The target was a tetratricopeptide repeat protein from Actinomycetes, possibly a single domain of a larger chain. Its binding site consisted mainly of the N-terminal loop and the helix that follows it.

Target sequence: MLGGDHPGTLITRGNLAAGRGRAGDAAGAVAAYEETLADYERVLGSDHPDTLTIRRNLAAWRERLAGA

Starting design, a 79-residue minibinder: SPEEEREFIRSQIETLREQQEIVRQIKRSKDPSERARLLLRLIEVIRKSNEVVLRTGLGKPFDPDPEELKRQIDELIAQ

Co-folded model of the target and the binder:
Amino acid sequence: MLGGDHPGTLITRGNLAAGRGRAGDAAGAVAAYEETLADYERVLGSDHPDTLTIRRNLAAWRERLAGA
Amino acid sequence: SPEEEREFIRSQIETLREQQEIVRQIKRSKDPSERARLLLRLIEVIRKSNEVVLRTGLGKPFDPDPEELKRQIDELIAQ
Repeated sequence: MLGGDHPGTLITRGNLAAGRGRAGDAAGAVAAYEETLADYERVLGSDHPDTLTIRRNLAAWRERLAGA
Repeated sequence: SPEEEREFIRSQIETLREQQEIVRQIKRSKDPSERARLLLRLIEVIRKSNEVVLRTGLGKPFDPDPEELKRQIDELIAQ
């Protein structure tokens, strides 16, 4: 059962993660991307282009958080 | 601008909450007419969100074809 995991919901969750990071909340962005990535992997698969994009975004925000 | 970023975040939080609620209602409904009305509301919520996404230039718009959205919802229900 894929409750709120409809593809449109996943895109909105990605937008929230990106928005939080751009607003200066790198920790919030990392947390949101971690949750979103798990659902992207479950819904679309680990090799799906959108899943790979979320993984890359997560890595980028983790690096920015660590380097801050 | 910081004000545009706050508007965007608030819009996406509201959109997510509304999307999740409508999908839950669709999954619980056994009435095709009720499901159709709920799908139209879901499309409206997405279109409203896209207006903010496009105006601010922040994030990715989600503007699915209504028939494709219906197909995706039907797949979720069948699982």

All structures and outcomes here came from a model's assessment of the interface, and none was measured.

At the start, binder helix 1 lay along the target helix from T9 to G19. A binder loop carrying K60 and F62 covered target I11 and its neighbours, while helix 3 met target H6 and P7. Each swap was made on the best design so far, called the template, and compared with it.

## Trial 1: K60R

Swapping the binder's loop lysine for arginine was predicted to be neutral, so K60 stayed. Both residues rested against target I11, formed a salt bridge with D50 and hydrogen-bonded to N15 through their own backbone. Either long, positive side chain could apparently do the job.

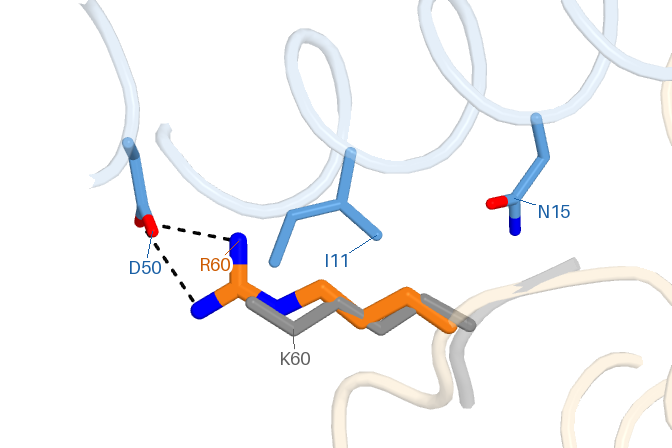
K60R with the old side chain in gray, the new one in orange, and target I11, N15 and D50 in blue. Each close-up shows one of several predicted models, with close polar atoms joined by dashes; only those that persist from model to model count as bonds in the text.

## Trial 2: F8L

F8L, in binder helix 1, ranked worse and was dropped. The phenylalanine had lain against target N15, and with leucine the model could not place the binder reliably. A flat ring may cover the asparagine's amide better than a smaller, branched side chain does.

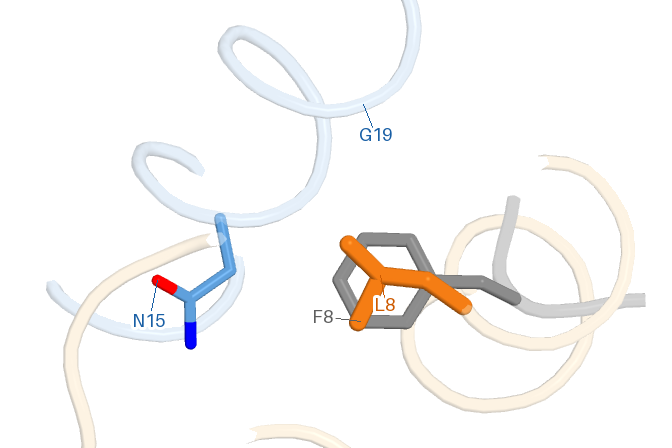
F8L beside target N15 and G19.

## Trial 3: V45L

The helix 2 swap V45L was predicted to impair binding, leaving the template unchanged. The valine had no consistent contact with the target, and the variant's docking was uncertain, so contacts did not explain the result. The larger leucine might have disturbed the binder's own packing.

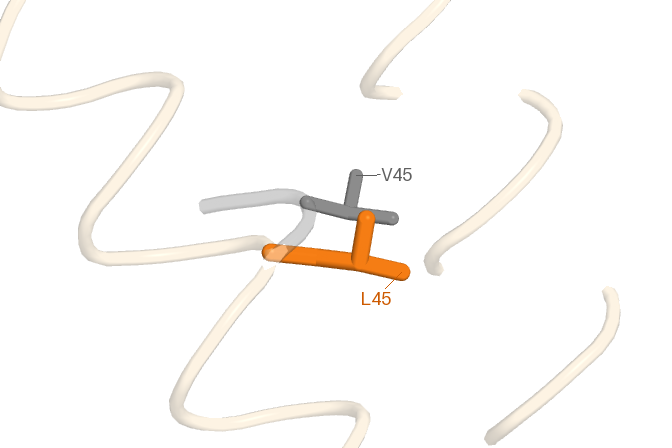
V45L, with no target residue near enough to draw.

## Trial 4: L76P

With L76P in helix 3, the design ranked about level with the template, which was retained. Leucine had touched target H6, whereas proline found no lasting partner, and binder K60 also lost its packing against target I11. Proline usually disrupts a helix, but this close to the binder's C-terminus the cost may have been small.

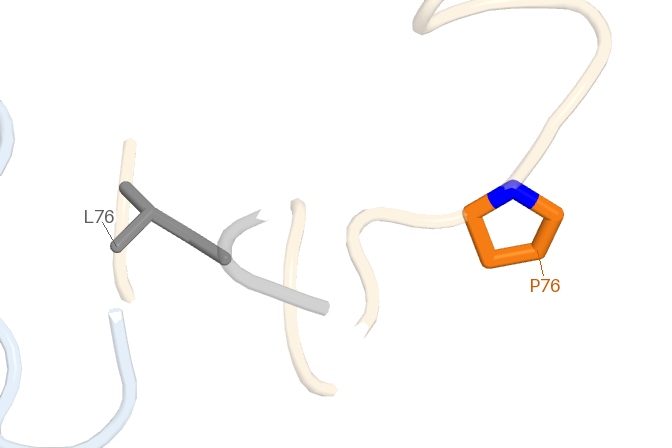
L76P with the old binder overlaid on the new pose and no target residue close enough to show.

## Trial 5: Q19M

Q19M in helix 1 made no appreciable difference to predicted binding and was not kept. Glutamine's hydrogen bond to target T12 gave way to methionine packing against G8 and T9, while binder I73 lost touch with target H6. The new nonpolar contact plausibly offset those losses.

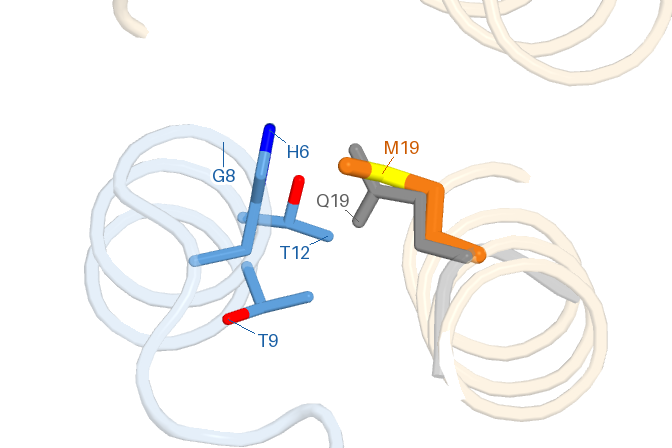
Q19M among target H6, G8, T9 and T12.

## Trial 6: L16F

The binder's L16F swap, in helix 1, was predicted to be deleterious, so leucine remained. It had nestled among target T9, R13 and L16, and the phenylalanine variant yielded no trustworthy arrangement of the complex. A rigid ring was probably too bulky, or poorly shaped, for that space.

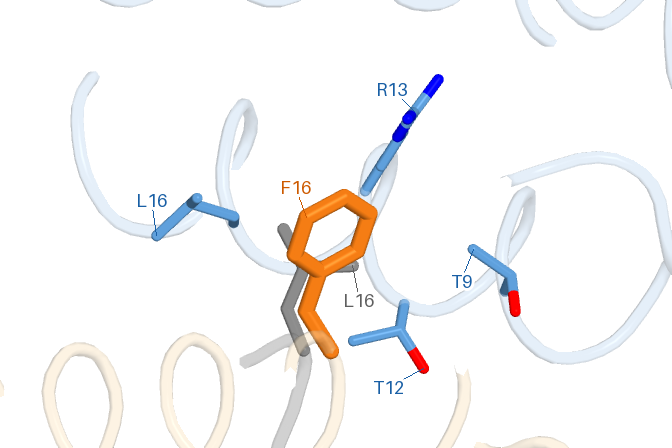
Binder L16F facing target T9, T12, R13 and L16.

## Trial 7: K27W

Placing tryptophan near the end of helix 1, K27W, ranked worse and was set aside. The lysine had only grazed target L2, and the variant could not be docked with confidence. So slight a contact explained little, although a large aromatic group can be awkward where a flexible, charged one used to sit.

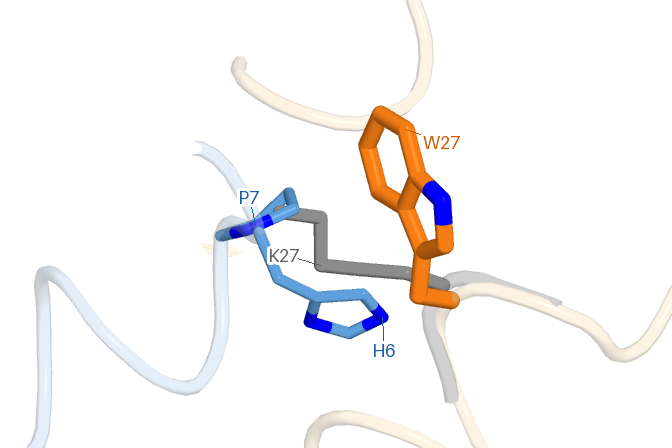
K27W near target H6 and P7, with the old binder superimposed on the new pose.

## Trial 8: I13E

I13E in helix 1 was predicted to improve binding greatly, and this design became the template. Isoleucine had leaned on target L16. Glutamate kept that contact and added a salt bridge with target R20. Nearby, binder E5 gained packing against target G19 and a salt bridge with R22, and the backbone of binder L58 hydrogen-bonded to that same arginine.

Glutamate likely suited this spot because its methylene groups could cover the leucine while its carboxylate paired with a positive neighbour, something isoleucine cannot do.

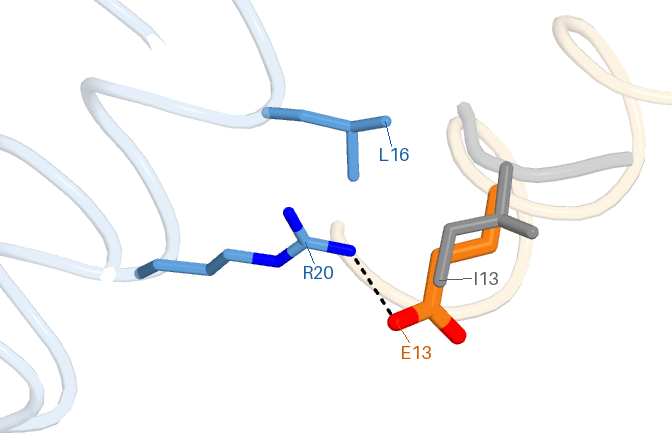
I13E next to target L16 and R20.

## Trial 9: Q20R

Further along binder helix 1, Q20R ranked better and was carried forward with E13. Like glutamine, the arginine touched target G4, but it also formed a salt bridge with D5. That pairing may have outweighed two apparent costs: the new charge sat close to the positive target R13, and binder L16 lost contact with target T12.

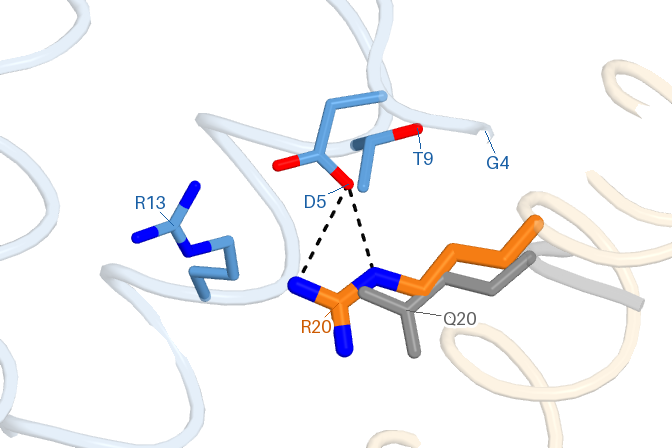
Q20R with target G4, D5, T9 and R13.

## Trial 10: L69I

The prediction for L69I in helix 3 was neutral, and the template stood. Leucine's faint contact with target H6 disappeared. Binder Q19 gained packing against target T9, while binder R20 and V23 came away from target G4 and binder K27 lost its hydrogen bond to the target's G3 backbone. Together, these changes seemed to matter little.

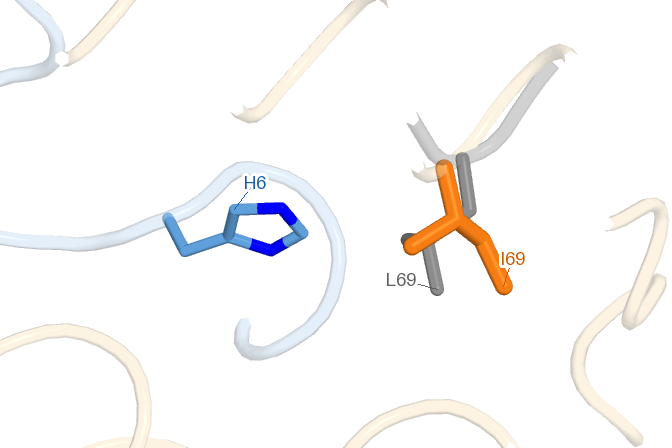
L69I near target H6.

## Trial 11: R20K

R20K in binder helix 1 ranked about the same, so arginine was kept. Lysine merely brushed target G3 and G4, with neither the D5 salt bridge nor the close approach to R13. Binder Q19 gained contact with target T9, but binder E5, V23 and K27 lost theirs with target G19, G4 and G3, respectively.

The tie suggested that the salt bridge alone did not explain arginine's advantage over glutamine. Perhaps a positive charge near target D5 was enough.

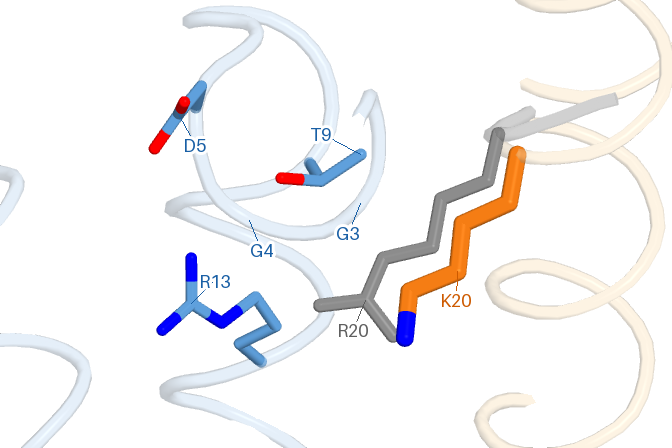
Binder R20K alongside target G3, G4, D5, T9 and R13.

## Trial 12: I9S

I9S in helix 1 was predicted to impair binding and was discarded. Isoleucine had covered target G19, while serine only skimmed target L16. Binder E5 also lost its packing on G19, and the salt bridge from binder E13 to target R20 vanished. Glycine leaves a shallow hollow on a helix, and filling it with a bulky hydrophobic group probably steadied the neighbouring contacts too.

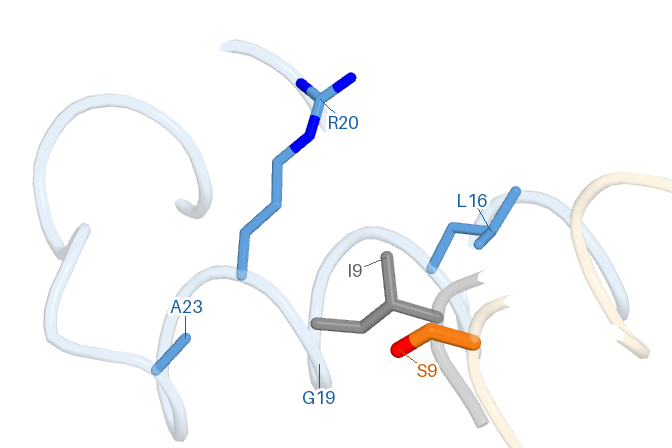
I9S opposite target L16, G19, R20 and A23.

## Trial 13: L76Y

The helix 3 swap L76Y left the ranking essentially unchanged and was not adopted. In this template leucine touched target M1 and H6, and tyrosine touched D5 and H6 instead. Binder Q19 picked up target T9, while binder V23 and K27 let go of target G4 and G3. As with proline, the position appeared tolerant.

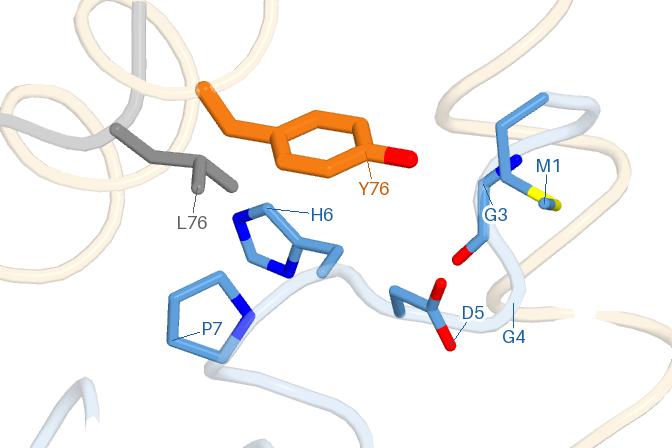
L76Y by target M1, G3, G4, D5, H6 and P7.

## Trial 14: E5D

Shortening an acidic side chain early in helix 1, E5D, was predicted to be neutral, and E5 stayed. Aspartate preserved the salt bridge with target R22 but gave up packing against G19 and R22. The backbone hydrogen bond from binder L58 to R22 went as well. Charge may therefore have counted for more than length here.

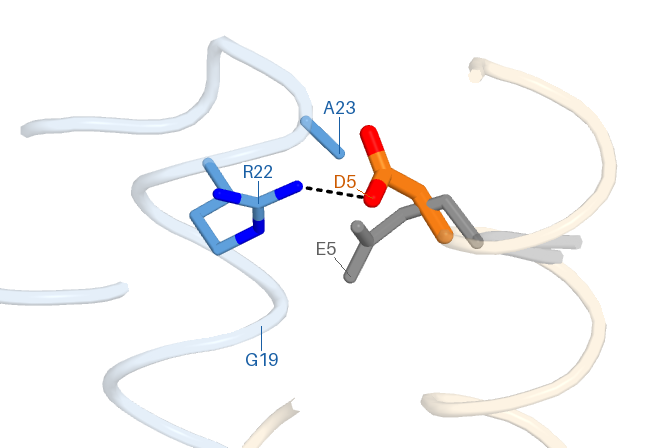
E5D with target G19, R22 and A23.

## Trial 15: R20Y

R20Y in binder helix 1 was predicted to be beneficial and entered the template. Tyrosine retained the contact with target G4, spread across M1, D5 and T9, and replaced the D5 salt bridge with a hydrogen bond. Binder L16 regained target T12, and binder Q19 added a hydrogen bond to target H6 and packing against G8, although binder V23 and L76 both left H6.

The ring presumably covered the target loop more fully, while its hydroxyl offered D5 a partner without bringing a positive charge near target R13.

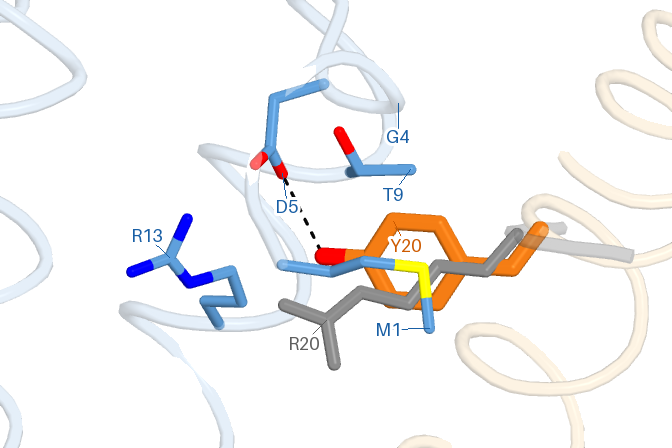
Binder R20Y against target M1, G4, D5, T9 and R13.

## Trial 16: G59N

G59N, in the binder loop, ranked far worse and was rejected. Glycine had made only glancing contact with target N15. Asparagine pressed against target A18 and hydrogen-bonded to Y33, and the binder shifted. Binder E5 gained contact with target A23, and binder I9 with target L16 and R20. However, binder Q19 lost its links to target H6 and G8, and binder K27 its bond to target G3.

Glycine's small size or backbone freedom may have been needed for the original seating, and the new contacts evidently did not compensate.

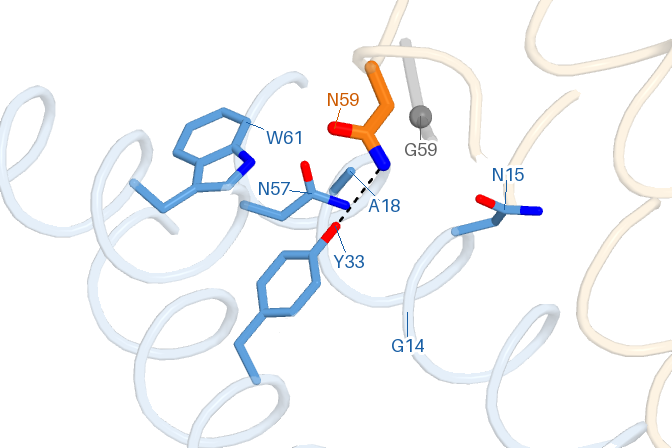
G59N with target G14, N15, A18, Y33, N57 and W61, the old binder overlaid on the new pose.

## The best design and what the target wants

The best design came from trial 15 and differed from the start by I13E and Q20Y, the latter by way of arginine. It ranked far better than the start, and its interface was predicted with confidence.

Final sequence: SPEEEREFIRSQEETLREQYEIVRQIKRSKDPSERARLLLRLIEVIRKSNEVVLRTGLGKPFDPDPEELKRQIDELIAQ

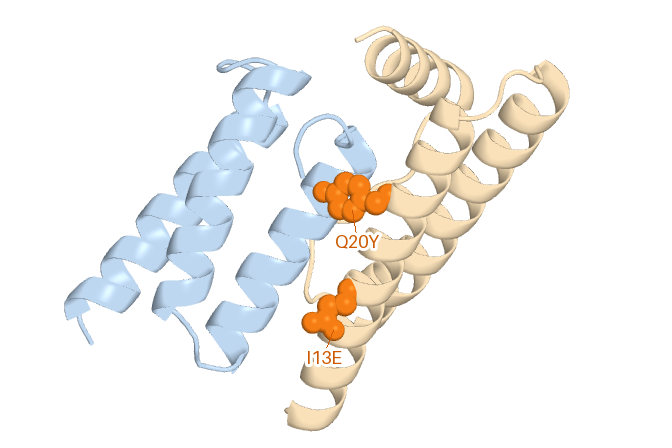
The final complex, with the target in pale blue, the binder in pale orange and side chains that differ from the start as orange spheres.

The predictions favored an interface carried by binder helix 1, with glutamate at position 13 to pair with target R20 and tyrosine at position 20 to cover the N-terminal loop and bond to target D5. They also favored well-fitted hydrophobic groups: phenylalanine at 8 against target N15, isoleucine at 9 over G19, and leucine at 16 among target T9, T12, R13 and L16.

Either acid served at binder position 5 opposite target R22, and either lysine or arginine at 60 opposite D50. Binder positions 19, 69 and 76 tolerated the swaps tried without gaining from them. Binder Q12 and F62 sat in the interface but were never varied, so their preferences remained unknown.

The predictions disfavored trimming binder F8 or I9, enlarging binder L16 or V45, and putting tryptophan at 27. The strongest penalty fell on asparagine at loop position 59, where they favored keeping glycine.